# Editing a nanobody against a YopX family protein

The target is a YopX family protein from Megamonas funiformis.

Target sequence: MDKILFRAKEKKNNTWVYGSYIQKGDTHLILPKGQYRSKKIHLYTLGQYVTTDPYGHDVYEGDILNVDDEYLALVDFDNERRGFVLNSTTLNEPFEDSITEFYVGGNKYDNPELVEEIEKRE

Starting nanobody, numbered sequentially along the chain like the target: EVQLVESGGGVVQPGGSLRLSCVASRIISDLLFMAWYRQTPGNQRDWLATIIGKGFTVYADSVKGRFTVSRDNAKNTVYLQMNSLRPEDTALYYCRDTLYNYWGQGTLVTVSS

Modelled complex:
Amino acid sequence: MDKILFRAKEKKNNTWVYGSYIQKGDTHLILPKGQYRSKKIHLYTLGQYVTTDPYGHDVYEGDILNVDDEYLALVDFDNERRGFVLNSTTLNEPFEDSITEFYVGGNKYDNPELVEEIEKRE
Amino acid sequence: EVQLVESGGGVVQPGGSLRLSCVASRIISDLLFMAWYRQTPGNQRDWLATIIGKGFTVYADSVKGRFTVSRDNAKNTVYLQMNSLRPEDTALYYCRDTLYNYWGQGTLVTVSS
Repeated sequence: MDKILFRAKEKKNNTWVYGSYIQKGDTHLILPKGQYRSKKIHLYTLGQYVTTDPYGHDVYEGDILNVDDEYLALVDFDNERRGFVLNSTTLNEPFEDSITEFYVGGNKYDNPELVEEIEKRE
Repeated sequence: EVQLVESGGGVVQPGGSLRLSCVASRIISDLLFMAWYRQTPGNQRDWLATIIGKGFTVYADSVKGRFTVSRDNAKNTVYLQMNSLRPEDTALYYCRDTLYNYWGQGTLVTVSS
């Protein structure tokens, strides 16, 4: 993990914000990089930066990847492994260098139909 | 900001074919992040198909075998080829950028005698 970043959807407009996560009591916020005001967020959408794909797109917890142009997988956190994993219908594997090519193709919050397709695949 | 423009909608007879186009206003990369949806009045948008990366495609069961998504990188265009059209395919058809979550304005397809 090369950097410590979070994303979540802002409560005001339901758009993605990226930055530092801050908790003030029961209030959950992100302070965007280079900005002065923190934003109230929907906590259930909070995700941590994991890596950057080969085309320069940052990968976050909850993203859906196209892997090797062969299948879709969900980027998730596995508490028992204490690390990020790729979930597909047939795999729950640590995120690792054996994956030669992948692209961010969406996320589970904006693309729930793709999650359903991941869950249907054998 | 990405603007998406659908075109190619119209009136067609049952059993006919139609090809829709979705043109993006700017190039983000050589990779695709596009999906097609449709909507009938009073209903939510139904997902039809998604094309990701260099051409990986996924289709909803309701259109698999009849609809095909393709791309023309030189024109920043994604196509939806619709064959064997039925009256229940009548809807407003949308394209969507799945990476940045932008929607087009829609193009109307009517399948009727």

Every structure and outcome here comes from prediction, and no binding was measured.

## Around target His57 and Gly105

The predicted affinity conferred by F33Y falls far below that of the working design, the best sequence so far and the basis of each mutant. In CDR1, binder Phe33 rests against target His57, Val104 and Gly105. Tyrosine adds only a hydroxyl, yet the mutant cannot be placed reliably on the target. The site may have no room or hydrogen-bond partner for that group.

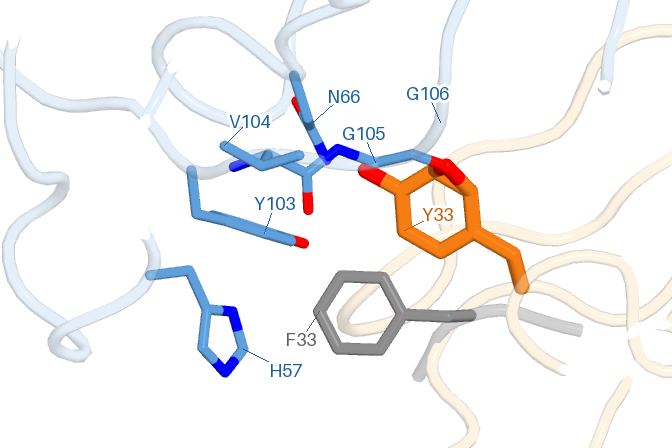
F33Y near target His57, Val104 and Gly105, with the old side chain gray, the new one orange and target residues blue. Here and below, any dashes link polar atoms that lie close in one sampled model; some don't hold up in repeat predictions, and the text doesn't count them.

For the L99I mutant, binding probably deteriorates. Binder Leu99, in CDR3, lies against target His57 and Val104, whereas isoleucine leaves the binding position uncertain. The two are the same size, so the trouble may be isoleucine's branching right beside the backbone.

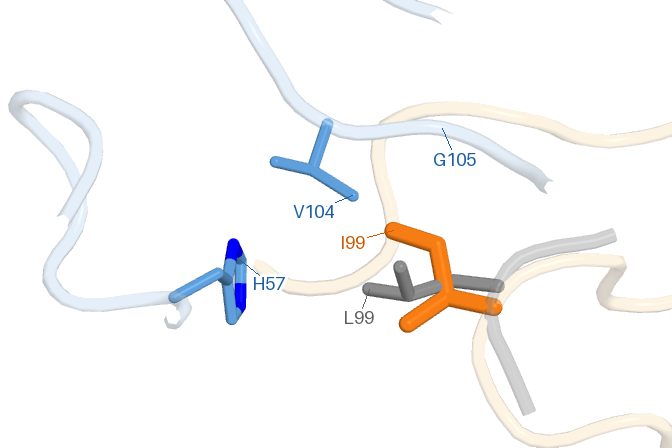
L99I with target His57, Val104 and Gly105.

With L99P, the binder is predicted to bind much more weakly than the working design. Again, no dependable complex emerges. Proline shortens the side chain that reached target His57 and Val104, constrains the backbone and removes its NH, any of which could unsettle CDR3.

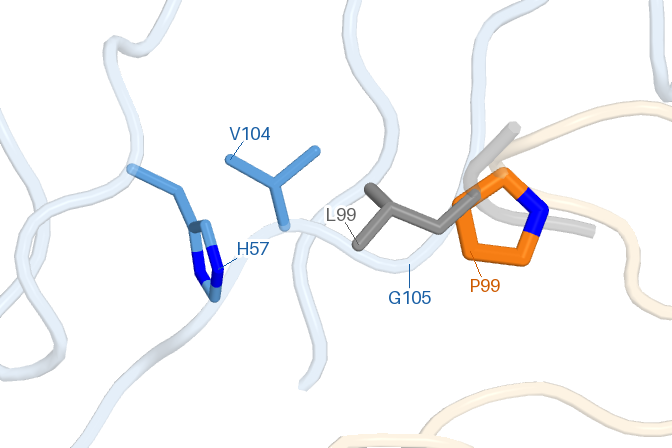
L99P beside target His57, Val104 and Gly105.

## The CDR2 tip and CDR3

Mutant K54H is modelled as roughly equivalent to the working design. Binder Lys54, in CDR2, forms a salt bridge with target Glu101. Histidine instead leans on target Asp69 and hydrogen bonds to it through side chain and backbone, while binder Phe56 loses touch with target Asn66. The exchange appears to even out, and Lys54 stays.

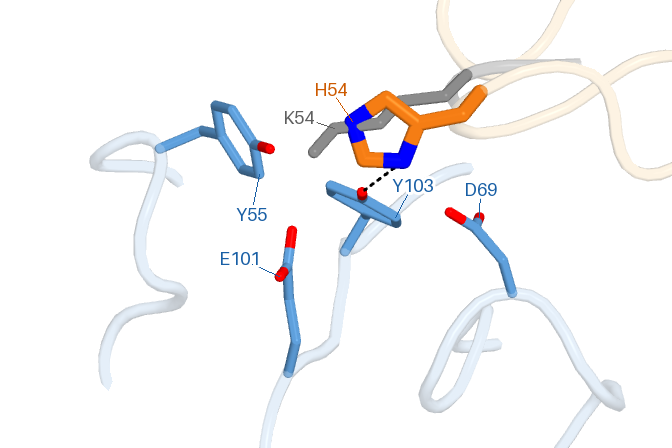
K54H with target Asp69 and Glu101.

One would expect the T98Y mutant to bind more weakly than the working design. Binder Thr98, in CDR3, hydrogen bonds to the backbone of target Gly105. With tyrosine, the prediction settles on no clear arrangement, perhaps because a long, rigid ring fits poorly so near the target's main chain.

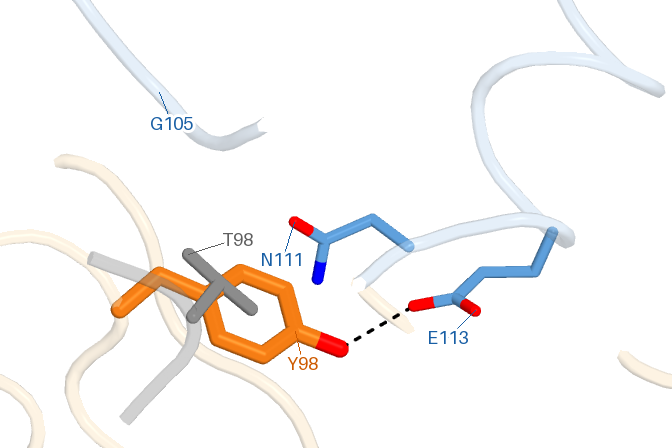
T98Y near target Gly105, Asn111 and Glu113.

The thing to know about Y100R is that it is predicted to weaken the interaction. Binder Tyr100 only grazes target His57, yet arginine makes the whole placement doubtful. So light a contact does not explain the loss; the ring may help support CDR3 itself.

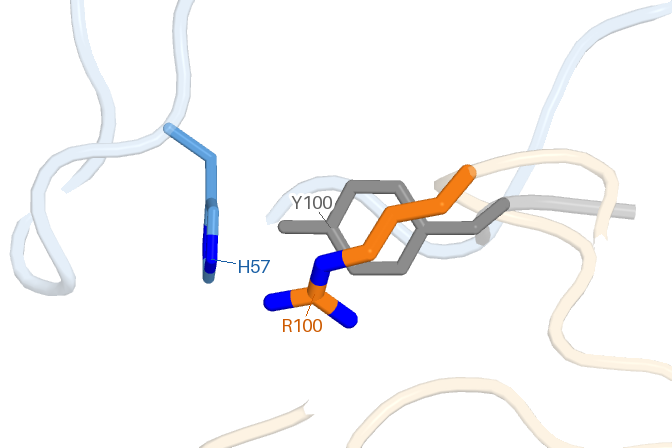
Y100R beside target His57.

The computed affinity conferred by L99Y exceeds that of the working design. Like leucine, binder Tyr99 covers target His57 and Val104, but it also meets Gly105 and forms a backbone-to-backbone hydrogen bond with it. Elsewhere, binder Phe33 gains target Asn66 and Leu72, and the backbone of binder Asp30 bonds to target Tyr103. The Lys54 salt bridge and the contact between binder Phe56 and target Asn66 disappear. The benefit may therefore lie in how the binder sits as a whole. L99Y enters the working design.

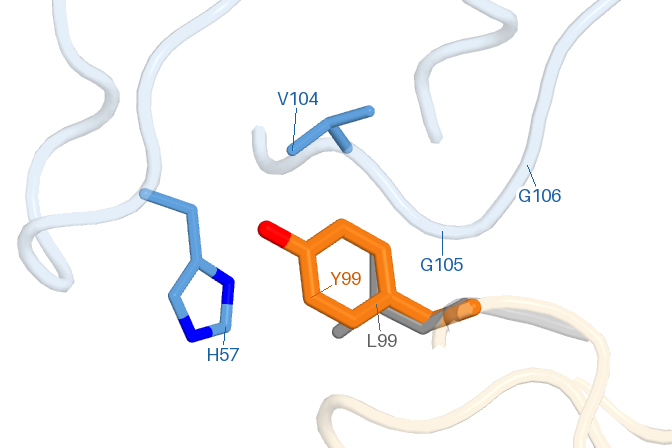
L99Y with target His57, Val104 and Gly105.

## Around target Asn66, Asp69 and Leu72

For the F33L/I52L mutant, binding likely declines. Binder Phe33 now spans target Asn66, Leu72, Tyr103, Gly105, Gly106 and Leu114, of which leucine keeps only Gly105. In CDR2, Leu52 touches target Asn66 and Leu72 just as isoleucine does. Binder Tyr99 also loses its hold on Gly105, and new contacts from binder Thr50 and Lys54 do not make up the difference. The missing ring is the likelier cause, though the paired edits cannot be separated.

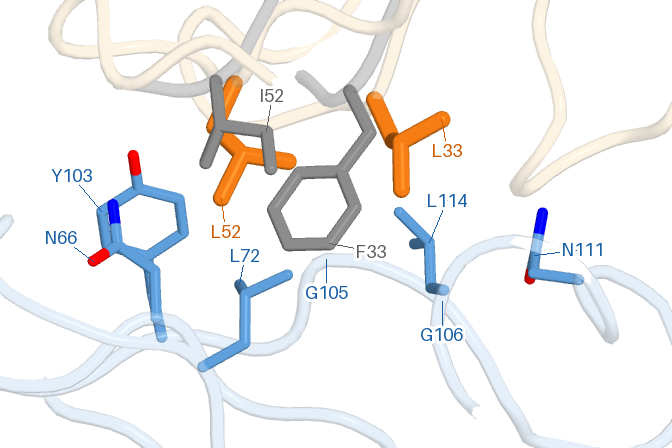
F33L/I52L among target Asn66, Leu72, Tyr103 and Gly105.

With I52P, the binder is predicted to bind more strongly than the working design. Proline preserves isoleucine's packing against target Asn66 and Leu72, and its backbone bonds to target Tyr103 in place of binder Gly53. The backbone of binder Gly55 gains a bond to target Asp69, while framework Trp47 and CDR2 Thr50 reach target Leu114. Proline's rigidity plausibly holds CDR2 in a shape that suits this surface. I52P is carried forward.

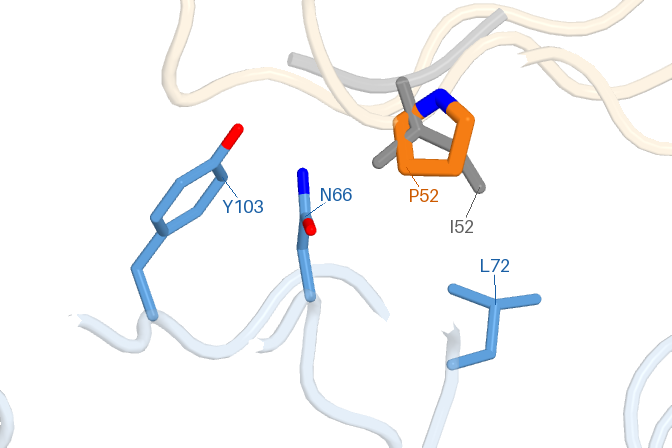
I52P with target Asn66, Leu72 and Tyr103.

Mutant L31A/Y99V is modelled as a poorer binder. In CDR1, binder Leu31 touches target Tyr55 and Tyr103, while alanine reaches only Tyr55. Binder Val99 retains target Gly105 but gives up His57, Val104 and the backbone hydrogen bond. Binder Pro52 also loses target Leu72 and Tyr103, although binder Gly53 and Tyr100 pick up hydrogen bonds. Both side chains shrink and cover less surface, so either edit could be responsible.

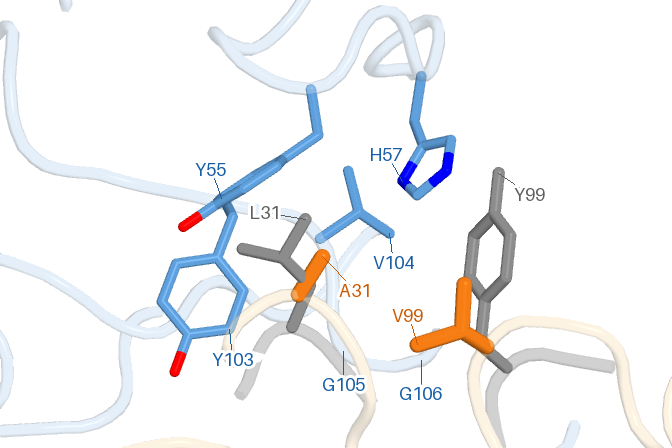
L31A/Y99V near target Tyr55, His57, Tyr103 and Gly105.

One would expect F33R to bind far more weakly than the working design. Binder Phe33 nestles among target Asn66, Leu72, Tyr103 and Gly105, and arginine yields no trustworthy complex. Burying a charge among these uncharged residues is probably costly. Together with the tyrosine and leucine mutants, this suggests a site that prefers a flat, wholly nonpolar ring.

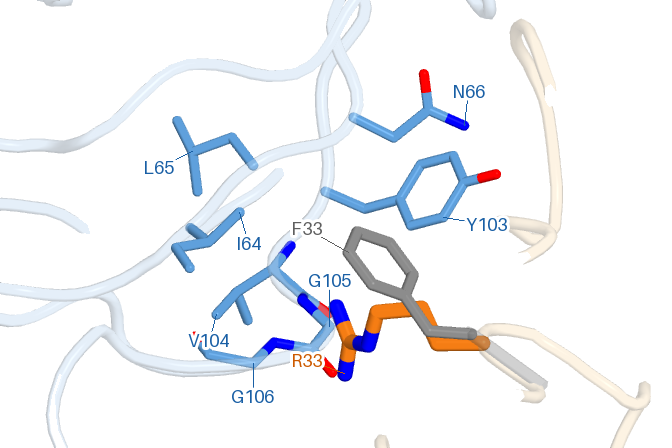
F33R laid onto the earlier design's pose, near target Asn66, Tyr103 and Gly105.

G55R, in the prediction, leaves the strength of the interaction about where it is. Arginine keeps the backbone hydrogen bond from binder Gly55 to target Asp69, and adds packing and a salt bridge with the same residue. Pairing charges costs both partners some bound water, which may cancel the gain. Gly55 remains.

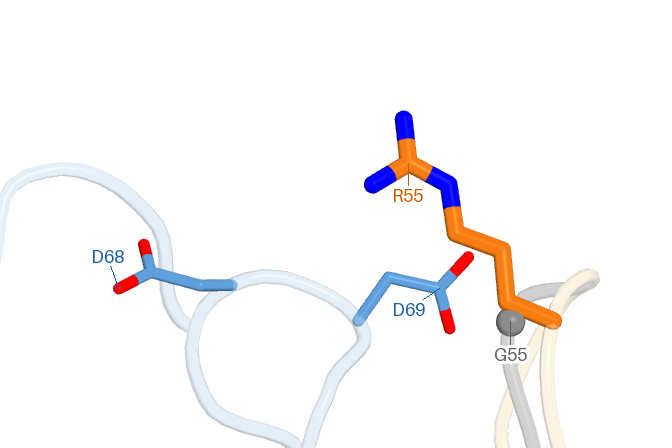
G55R beside target Asp68 and Asp69.

The predicted affinity conferred by F56N trails that of the working design. In CDR2, binder Phe56 lies across target Asn66, Asp69, Glu70, Tyr71 and Leu72, whereas asparagine merely brushes Glu70. Binder Pro52 loses its target contacts too, and new ones from binder Gly53 and Lys54 fail to compensate. The broad ring seems to anchor the loop.

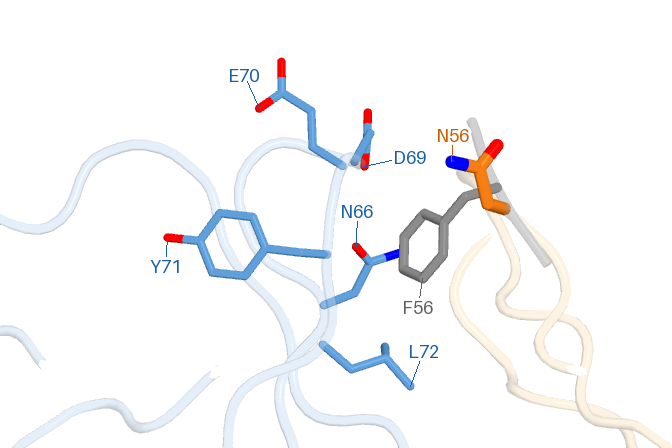
F56N with target Asn66, Asp69, Glu70, Tyr71 and Leu72.

## The CDR loops along the target's strands

For the Y99E mutant, binding probably deteriorates sharply. The packing of binder Tyr99 against target His57, Val104 and Gly105 vanishes, along with its backbone bond, and glutamate only skims target Trp16 and Asp110. The whole binder shifts, drawing its Phe33 away from target Asn66 and Leu72. A carboxylate appears ill suited to a patch that accommodates large, uncharged side chains.

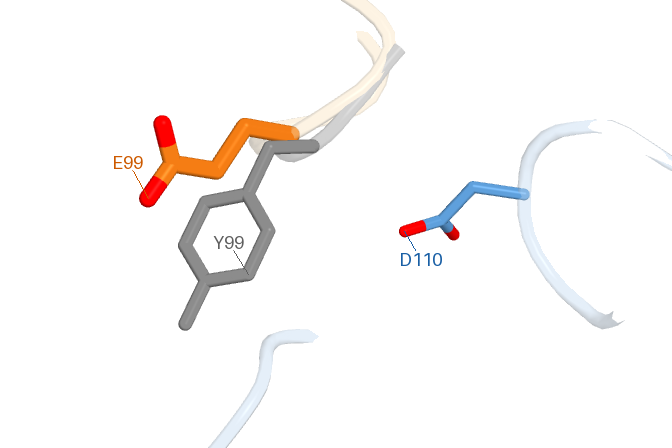
Y99E near target Asp110, with the old binder laid onto the new pose.

With F56I, the binder is expected to bind more weakly than the working design. Of the stretch covered by binder Phe56, isoleucine retains only a faint touch on target Glu70, and CDR2 rearranges its contacts as it does with asparagine. Since polar and nonpolar replacements fare alike, the ring's reach and shape probably matter more than hydrophobicity alone.

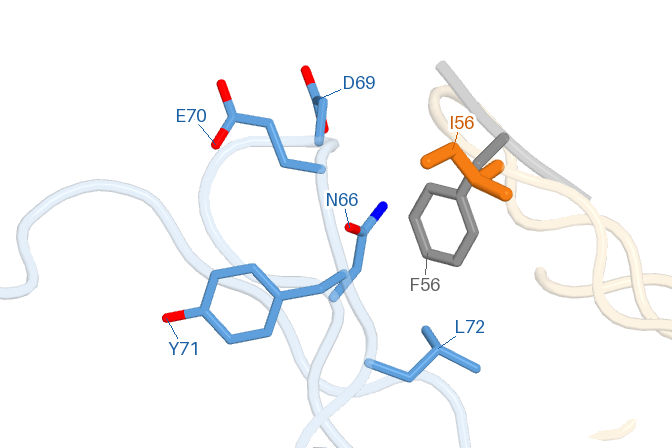
F56I beside target Asn66, Glu70, Tyr71 and Leu72.

Mutant R96E is modelled as a binder on a par with the working design. In CDR3, binder Arg96 hydrogen bonds to the backbone of target Asp110. Glutamate finds no lasting partner, and binder Thr98 loses its bond to target Gly105. That even a charge reversal is tolerated suggests these bonds contribute little. The edit is not adopted.

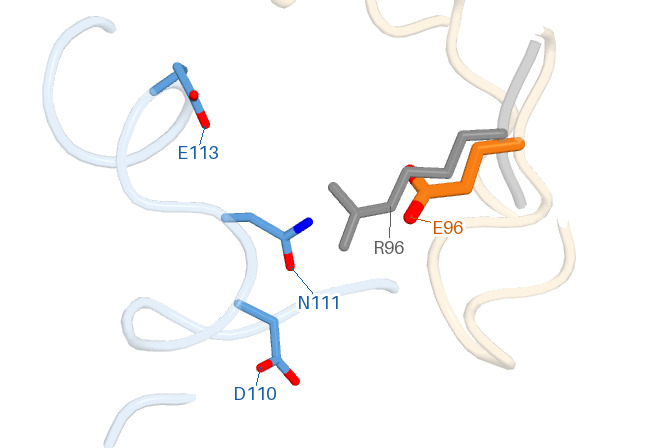
R96E near target Asp110, Asn111 and Glu113.

One would expect Y99L to bind about as tightly as the working design. Leucine loses tyrosine's contact with target His57 but keeps Val104, Gly105 and the backbone hydrogen bond. The starting design's leucine lacked that bond, so with Pro52 present the loop may seat itself without the ring. An edit's value can depend on the rest of the sequence. Tyr99 stays.

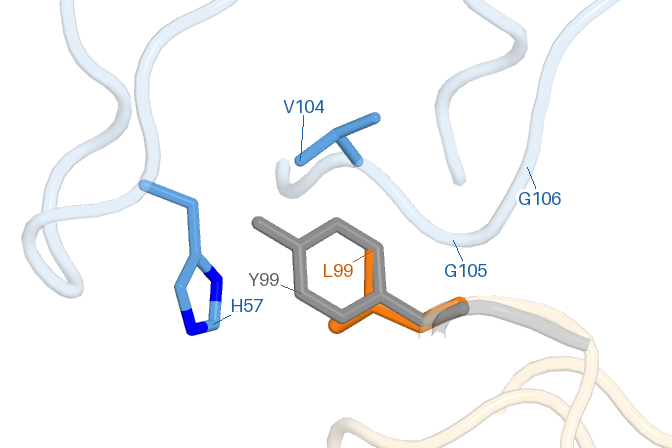
Y99L with target His57, Val104 and Gly105.

T98L is predicted to leave the interaction essentially as strong as before. Binder Thr98's hydrogen bond to target Gly105 gives way to glancing contacts with Gly105, Asn111 and Leu114, and binder Arg96 loses its bond to target Asp110. The threonine bond looks dispensable, so tyrosine's earlier penalty more likely reflects bulk or shape. Thr98 is retained.

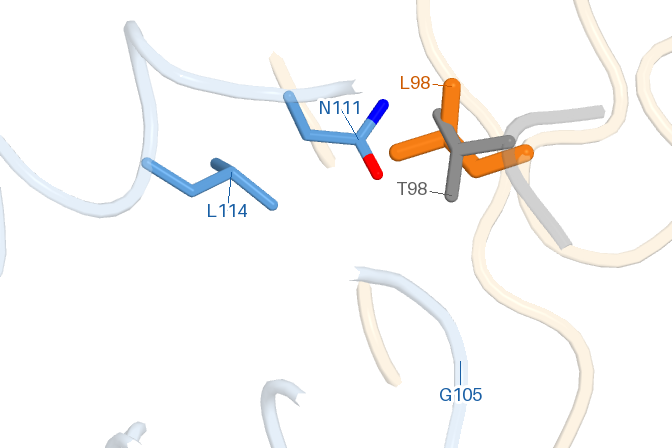
T98L near target Gly105, Asn111 and Leu114.

The computed affinity conferred by L31F/R96N surpasses that of the working design. Binder Phe31 keeps leucine's contacts with target Tyr55 and Tyr103 and extends to Asp69. Binder Asn96 drops arginine's bond to target Asp110 and has no steady partner. Binder Ser29 gains target Tyr55, binder Phe33 trades target Tyr103 for Leu65, and binder Pro52 moves its backbone bond from target Tyr103 to Asn66. Thr98's bond to the target is lost. An aromatic ring against two tyrosines is an appealing explanation, but neither edit is tested alone. Both are kept.

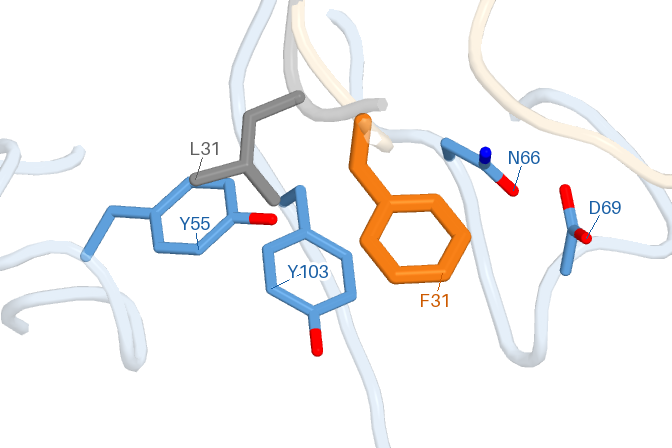
L31F with target Tyr55, Asp69 and Tyr103.

## The interface as a whole

The best design combines L31F, I52P, R96N and L99Y. It is predicted to bind far better than the starting nanobody, and its interface is modelled with confidence.

Final sequence: EVQLVESGGGVVQPGGSLRLSCVASRIISDFLFMAWYRQTPGNQRDWLATIPGKGFTVYADSVKGRFTVSRDNAKNTVYLQMNSLRPEDTALYYCNDTYYNYWGQGTLVTVSS

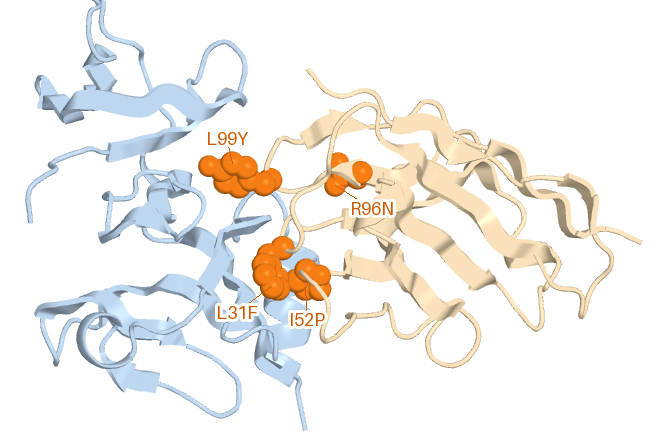
The final complex, with the target pale blue, the binder pale orange and side chains that differ from the start as orange spheres.

The predictions favor broad, uncharged side chains laid over the target's strands and adjoining loops. Binder Phe33 covers target Leu65, Asn66, Leu72 and Gly105, while binder Phe56 spans Asn66 and the stretch from Asp69 to Leu72, with a rigid Pro52 alongside. Position 99 suits tyrosine or, in the Pro52 background, leucine, each bonding backbone to backbone with target Gly105. Binder Tyr100 is worth keeping beside target His57. Phe31 fits against target Tyr55 and Tyr103, though it shares its credit with Asn96. Framework Tyr37, Trp47 and Asp61 meet the target's helical residues from Glu113 to Lys120, but their preferences are untested.

Binder positions 54, 55 and 96 appear more forgiving, and an added salt bridge at 55 brings no clear predicted gain. The predictions argue against a hydroxyl or positive charge at 33, smaller side chains at 56, tyrosine at 98, arginine at 100, and proline, a negative charge or branching next to the backbone at 99.